# An antibody interface on a bacterial DUF4145 protein

A glutamate projects from a helix in the middle of this site, with a hydrophobic patch to one side and more acidic residues to the other. It belongs to the target, a bacterial DUF4145 domain-containing protein.

Target sequence: MLNQPSPDFSLIIKDNEKTAAQALSDGQFVQTYLLVHSLIEALLRHFLQISDEKNISFDKLIQKYRVYLDQMGYTIPTFLDELTQFNRRRNRIVHQLWRKGHSYTNLQAEPAARGAVIMYSLLIEWLETYDPAITQIGFRLDEGI

Starting antibody Fv: VH: QVQLVQSGAEVKKPGSSVKVSCKASGGSVILLRLSWVRQAPGQGLEWMGSIYVVNNFTNYAQKFQGRVTITADESTSTAYMELSSLRSEDTAVYYCARRNRRRLPHWGQGTLVTVSS VL: DIQMTQSPSSVSASVGDRVTITCRASQGIGYFGNWYQQKPGKAPKLLIYAASNLYSGVPSRFSGSGSGTDFTLTISSLQPEDFATYYCQQSLFHSTFGQGTKVEIK

Structure prediction before any mutation:
């Protein structure tokens, strides 16, 4: 089912994707991780047809995704555990920023940032199973420029 | 566009290992994902595994789990496929291919590996 | 892994003939079946992706259809350059190829 988001939504996704790609290339791993976290939130909201004005947490978004999978009878991979750990690591990065500072946190965030980009790619491929048009508005980081 | 250039043909003895390289050039890809596919003489295509070059994240076909090791060097955009404990049945052309979403639009020229005593 | 079974294993055909090749997945793969053409001594070439989308530069005589477990490649009017081996591929999870279908001149 296709839902036509506002023009601003597509522009926001594309801006964030371009910025995340540049951040990763520049070694800005905290920035990469946080941008990818925002992109995954946007991806799930779009897939689940949840308004960008509805204030829900990322954890709540994961639970709505779980409900969707249960209703559709989906099997592995579900990404539920991966999304949960992804959100927990985002929280830990935010805590580490004030405890250890940006320079230290950024150095430590490299593996997480690289893994986030892969998770984003895998999630897009999986969601395409149910919405083949999902990449028409963005979510194309894995295709290159 | 994207070009994939593989290392040259190799002749190997049973029990040894082989390491084939695949260098990607052209195009700008933050998420280069390469797959390895082999083809024995007169036989079909057999997917072996894949790698995301950005962090060496790999997936292997069950048949090759334990014998194949795929690695990558992001700085040179080069992937490597190493197959150990070679047997005569491993004689094949080994291809690398770039995965673009859910398809393989770009293939290397292939590397013939011959396993004979 | 998801198995892909092609039929037939070979086809003898003349220029101008309509050729149909089928592929069956061992479980549902949505629309994520692809088709490749391979000529002797050459790497495979992508023809069709996501069941029915023609890859750039592929002649319109090639078409694909299907979803779920059953997929079809059709060549509407066979040309001399179309004598080759054709492979289906599932791209839903990991990857697996069918065993191939050789299209030969009659």
């Amino acid at each position: 089912m296709l839902n036509q988001p506002s023009p601003d939504f597509s522009l926001i996704i594309k801006d964030n994707e371009k910025t995340a790609a540049q951040a990763l290339s520049d070694g800005q791993f905290v920035q990469t991780y946080l941008l990818v976290h925002s992109l995954i939130e946007a991806l799930l909201r779009h897939f689940l047809q949840i308004s960008d004005e509805k204030n829900i947490s990322f954890d709540k978004l994961i639970q709505k995704y779980r409900v969707y999978l249960d209703q559709m009878g989906y099997t592995i991979p579900t990404f539920l555990d991966e999304l949960t750990q992804f959100n927990r690591r985002r929280n830990r990065i935010v805590h580490q920023l004030w405890r250890k500072g940006h320079s230290y946190t950024n150095l430590q965030a490299e593996p997480a940032a690289r893994g986030a980009v892969i998770m984003y790619s895998l999630l897009i491929e999986w969601l395409e199973t149910y919405d083949p048009a999902i990449t028409q508005i963005g979510f194309r980081l894995d295709e290159g420029i | 566009q994207v070009q994939l250039v593989q290392s040259g043909a190799e002749v190997k003895k049973p029990g040894s290992s082989v390491k084939v390289s695949c260098k990607a050039s052209g195009g700008s890809v933050i998420l280069l994902r390469l797959s390895w596919v082999r083809q024995a003489p007169g036989q079909g295509l057999e997917w072996m595994g894949s790698i995301y070059v950005v962090n060496n994240f790999t997936n292997y076909a069950q048949k090759f789990q334990g014998r194949v090791t795929i690695t990558a060097d992001e700085s040179t955009s080069t992937a490597y496929m190493e197959l150990s404990s070679l047997r005569s049945e491993d004689t094949a052309v080994y291809y690398c291919a770039r995965r673009n979403r859910r398809r393989l639009p770009h293939w290397g020229q292939g590397t013939l590996v011959t396993v004979s005593s | 892994d998801i198995q892909m079974t092609q039929s037939p294993s070979s086809v003898s055909a003349s220029v101008g003939d309509r050729v149909t090749i089928t592929c069956r997945a061992s479980q549902g793969i949505g629309y994520f079946g692809n088709w490749y053409q391979q000529k002797p001594g050459k790497a495979p070439k992508l023809l069709i992706y996501a069941a029915s989308n023609l890859y750039s530069g592929v002649p319109s005589r090639f078409s694909g259809s299907g979803s779920g477990t059953d997929f079809t490649l059709t060549i509407s009017s066979l040309q001399p350059e179309d004598f080759a081996t054709y492979y289906c591929q599932q791209s839903l999870f990991h990857s697996t190829f069918g065993q191939g279908t050789k299209v030969e001149i009659k």

All structures and binding effects described here are computed predictions, not experimental measurements. Binder residues are marked VH or VL, and numbering runs sequentially along each chain instead of following an antibody scheme. Each trial mutates the parent, the best design up to that point.

## The hydrophobic patch and its acidic neighbours

What happens with VH I30->L/N55->R?

Predicted binding is far weaker, and the parent stays. In the parent, VH I30 rests against target A21, L24 and L141, while VH N55 lies against target I118. The variant cannot be placed reliably, so its contacts are unknown. Leucine's different branching or arginine's bulk and charge may suit these nonpolar surfaces poorly, but the trial does not separate them.

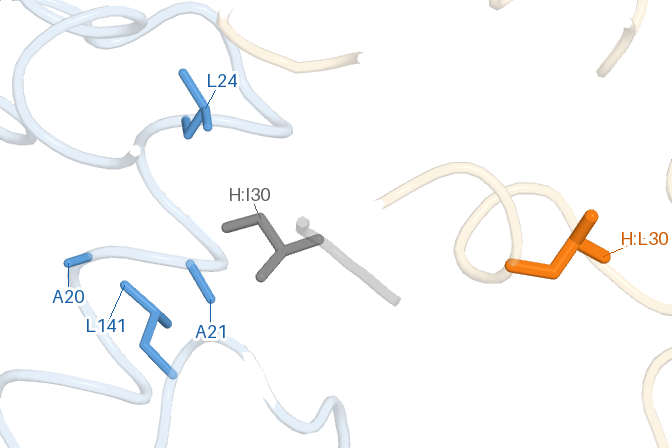
VH I30->L, overlaid on the parent's pose near target A21, L24 and L141, with the old side chain gray, the new one orange and target residues blue. Here and below, any dashes link polar atoms that lie close in one sampled model; the discussion ignores those that don't recur across predictions.

How does VH Y52->N/R98->H/R101->T fare?

It brings a large predicted loss and is dropped. VH Y52 normally covers target I118 and L122, and VH R98 grazes target D142 and E143. VH R101 forms salt bridges with target E128 and E143 and a hydrogen bond with T135. No dependable pose emerges for the variant. Giving up aromatic surface and positive charge together may leave too little to hold the site.

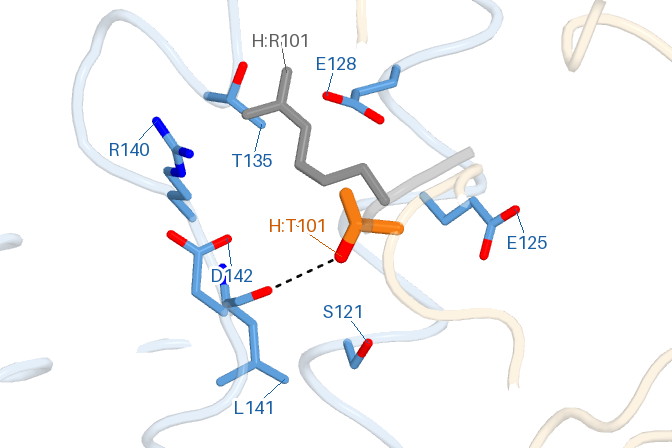
VH R101->T among target E125, E128, T135, R140 and D142.

What does VH R33->H/N55->D do?

The variant scores far below the parent, which is kept. The mutations replace VH R33, a salt-bridge partner of target E125, and VH N55, next to target I118. Again the binding geometry is uncertain. Histidine is shorter than arginine and mostly neutral, and aspartate is costly to bury against a hydrophobic side chain, so either could contribute.

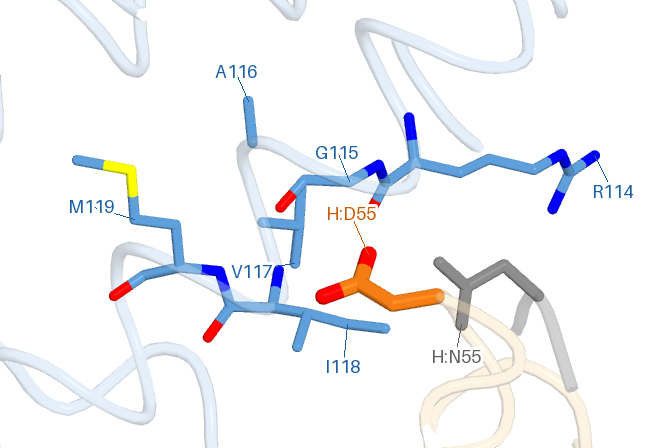
VH N55->D, overlaid on the parent's pose beside target R114, V117 and I118.

What about VH R101->L with VL G30->P/Y31->R?

This is a predicted gain, and the variant becomes the parent. VH R101 had salt bridges but also sat near the like-charged target R140. VH L101 instead fits against target I124, E125 and T135. VL R31 meets target T129 and hydrogen-bonds to the backbone of Y130, where the tyrosine only brushed P132. VL P30 adds a faint contact with target T129, while VH I30 and L31 lose some packing.

Leucine may relieve repulsion while covering nonpolar surface, but the new VL contacts could matter just as much.

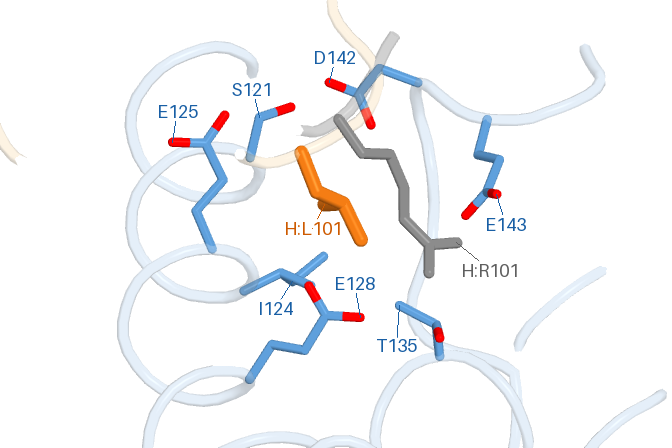
VH R101->L beside target I124, E125, E128 and T135.

## The rim and CDR-H1

Does VH N100->K with VL L92->M make a difference?

Predicted binding is essentially unchanged, so the parent stays. VH N100 lies against target E143, whereas lysine only skims D142 and E143 and forms no salt bridge. VL M92 contacts target W126 as leucine did. Merely placing a positive charge near acidic residues seems to offer little here.

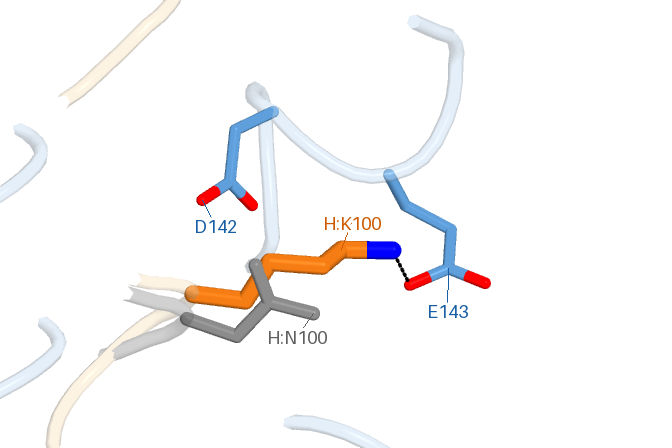
VH N100->K next to target D142 and E143.

What follows from VH S28->N with VL N53->T?

Predicted binding is stronger, and both mutations are carried forward. VH S28 grazed target I145, and asparagine extends that light contact to A21 and S25. VL T53 gives up a marginal contact with target P132. These small differences do not explain the gain.

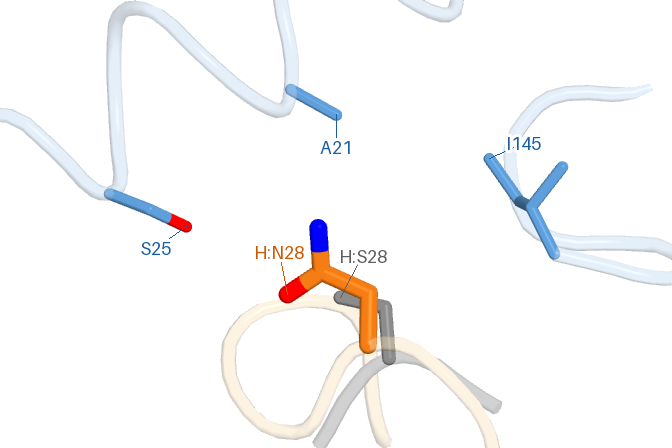
VH S28->N near target A21, S25 and I145.

How does VH L31->W with VL P30->N/F93->I compare?

It scores about level with the parent and is not kept. VH L31 sits against target A21, L141 and I145, while tryptophan meets E17, V117, Y120 and R140 in a shifted pose. VH N28 and I30 gain packing, but VH R98 loses its hydrogen bond to the target D142 backbone. VL I93 loses the phenylalanine's contact with target P77, and VL position 30 stays marginal. The gains and losses appear to cancel.

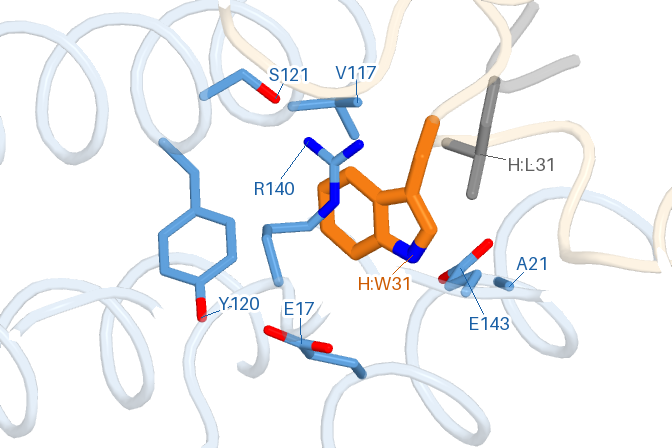
VH L31->W among target E17, V117, Y120 and R140.

## The central helix

What is the effect of VH V54->I/R99->K/R102->K?

The result is a predicted loss, leaving the parent in place. VH I54 keeps valine's backbone hydrogen bond to target R114 and its packing against R114 and I118. VH K99, however, loses the salt bridge to target E125. VH K102 still touches target E125 but loses both the hydrogen bond to its backbone and a salt bridge to E128.

Lysine preserves charge but lacks arginine's broad, flat hydrogen-bonding group, which may be why these seemingly conservative mutations fall short.

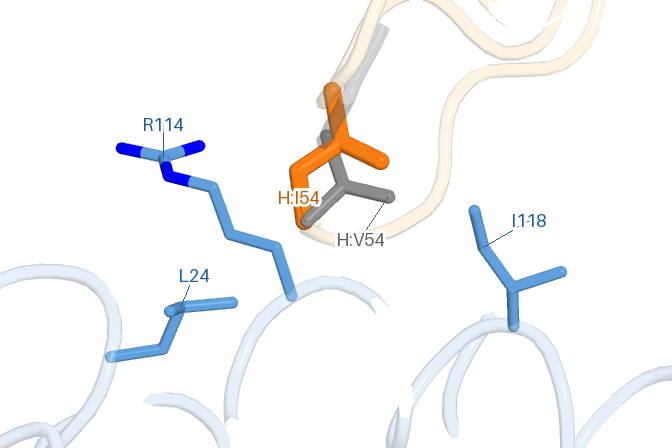
VH V54->I with target L24, R114 and I118.

And VH N55->R with VL F93->Y?

This pair scores below the parent and is set aside. VH R55 keeps the contact with target I118 and also reaches R114, a potentially unfavorable neighbour for another positive charge. VL Y93 no longer holds target P77, and VL R31 slips off target P132. Either mutation could be responsible.

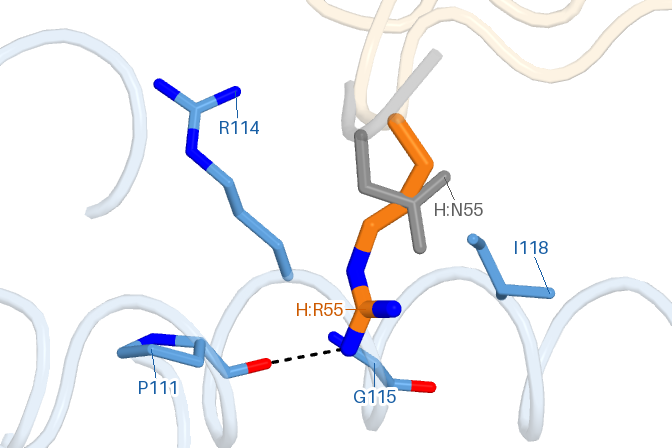
VH N55->R beside target P111, R114 and I118.

Where does VH R33->T/L101->F/R102->E lead?

It leads to a large predicted loss, and the parent stands. VH R33 and R102 had formed salt bridges with target E125 and E128 respectively, while VH L101 fitted against target I124, E125 and T135. The variant has no trustworthy pose. Removing one positive charge and reversing another opposite an acidic helix is a plausible cause, though phenylalanine's bulk may contribute.

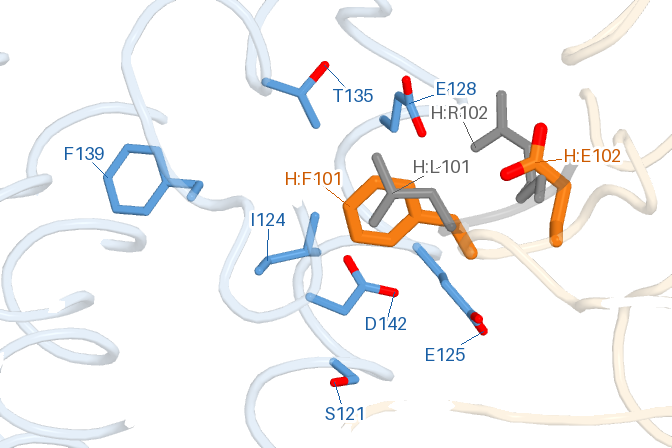
VH L101->F/R102->E near target I124, E125, E128 and T135.

## The C-terminal tail and adjoining surface

What comes of VH F57->S/N100->Y?

The variant scores above the parent and replaces it. In the parent, VH N100 only brushes target D142 and E143, whereas tyrosine settles against both. VH position 57 remains in slight contact with target I118. Some packing disappears: VH L31 leaves target A21, VH N55 leaves target I118, and VH L101 leaves target T135. The tyrosine ring may give the tail a broader surface to rest on, although its effect is not isolated from the serine's.

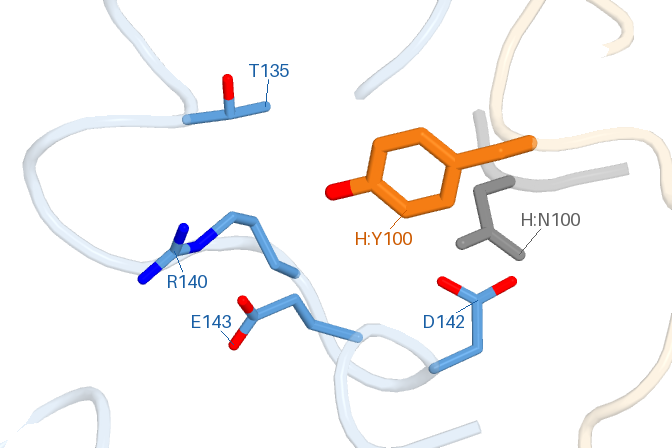
VH N100->Y with target T135, R140, D142 and E143.

How does the interface respond to VH L101->E with VL I29->V?

Predicted binding is much weaker, and neither mutation is kept. VH L101 lay against target I124 and E125. Glutamate instead contacts target T135 and E128, bringing negative charges close together. VL position 29 makes no lasting target contact in either form, so repulsion at VH 101 is the likelier explanation.

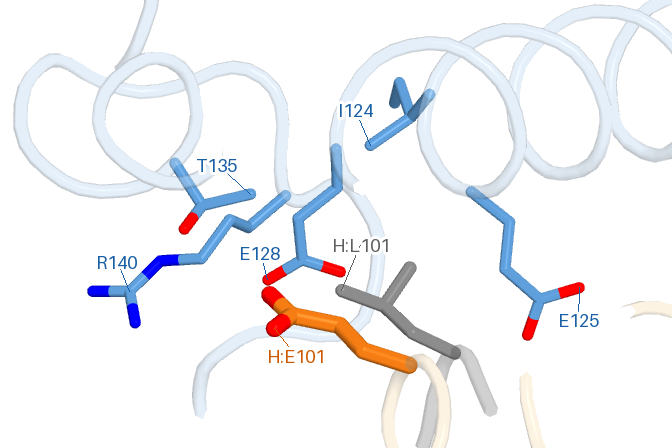
VH L101->E among target I124, E125, E128 and T135.

What changes with VH L31->A/R99->Y?

There is no clear predicted gain or loss, and the parent is retained. The pose shifts, and VH position 31 trades target L141 and D142 for V117. VH Y99 replaces the salt bridge to target E125 with a hydrogen bond and packing. VH I30 moves from target L24 to V117, Y120 and R140, while VH R33 loses its salt bridge and VH R98 its bond to the target D142 backbone. New packing apparently can offset lost charge pairs.

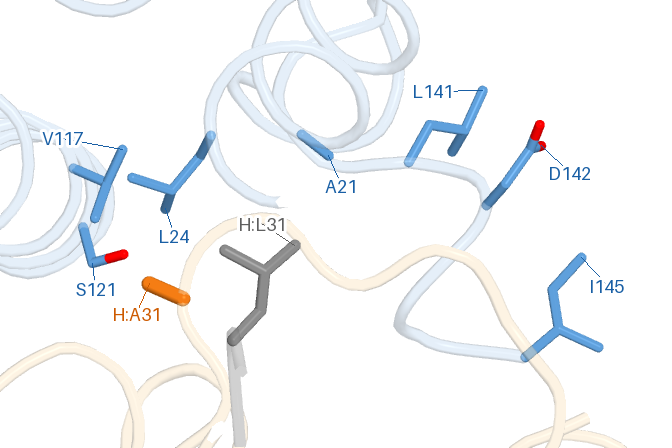
VH L31->A near target V117, L141 and D142.

How does VH G27->L/L32->K turn out?

It gives a predicted loss and is discarded. VH G27 grazed target I145 and VH L32 rested against it. Now VH L27 has no stable contact, and VH K32 lies along target D142, E143 and G144 without a salt bridge. VH V54 picks up target V117, but VL R31 loses a hydrogen bond to the target T129 backbone. Losing hydrophobic cover for target I145 may account for the result.

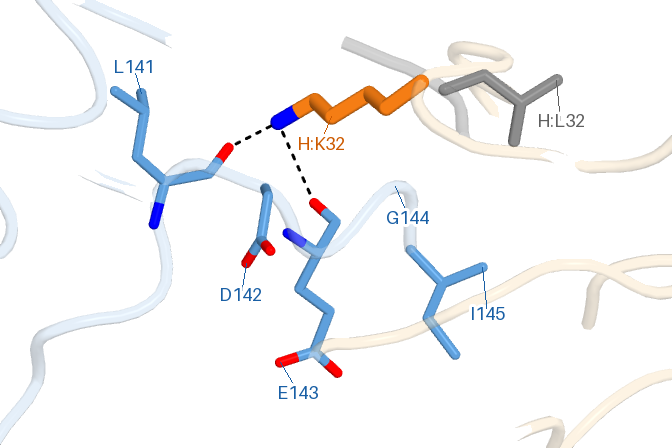
VH L32->K beside target D142, E143, G144 and I145.

## The whole interface

The best design carries VH S28->N/F57->S/N100->Y/R101->L and VL G30->P/Y31->R/N53->T. Its predicted binding is far stronger than the starting design's, and its interface is modelled with confidence.

Final sequence: VH: QVQLVQSGAEVKKPGSSVKVSCKASGGNVILLRLSWVRQAPGQGLEWMGSIYVVNNSTNYAQKFQGRVTITADESTSTAYMELSSLRSEDTAVYYCARRYLRRLPHWGQGTLVTVSS VL: DIQMTQSPSSVSASVGDRVTITCRASQGIPRFGNWYQQKPGKAPKLLIYAASTLYSGVPSRFSGSGSGTDFTLTISSLQPEDFATYYCQQSLFHSTFGQGTKVEIK

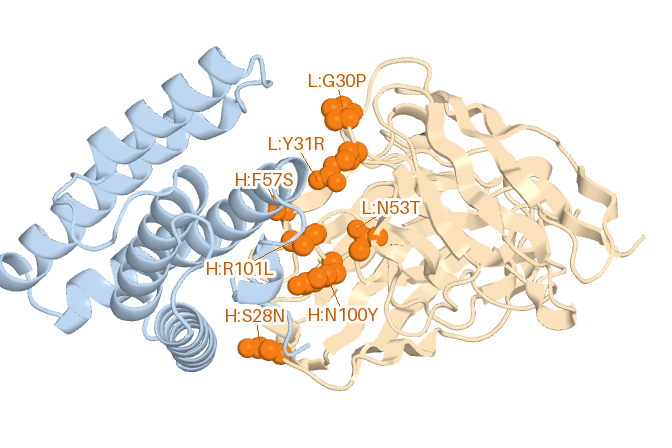
The final complex, with the target pale blue, the binder pale orange and side chains that differ from the start as orange spheres.

The predictions favor arginines facing the acidic residues: VH R33 and R99 at target E125, with VH R102 alongside, VH R103 at target E128, and VH R98 at target D142. They also favor nonpolar or aromatic cover, with VH I30 on target L24, VH Y52 and V54 on target I118, and VH L31 and L32 on the tail's L141 and I145. Leucine at VH 101, tyrosine at VH 100 and arginine at VL 31 complete the preferred interface, although each arrived with other mutations.

The predictions argue against acidic residues at VH 101 or 102, charged residues at VH 32 or 55, shorter replacements for VH R33, and lysines at VH 99 and 102 together. These cautions also come from combined mutations, so each is an inference.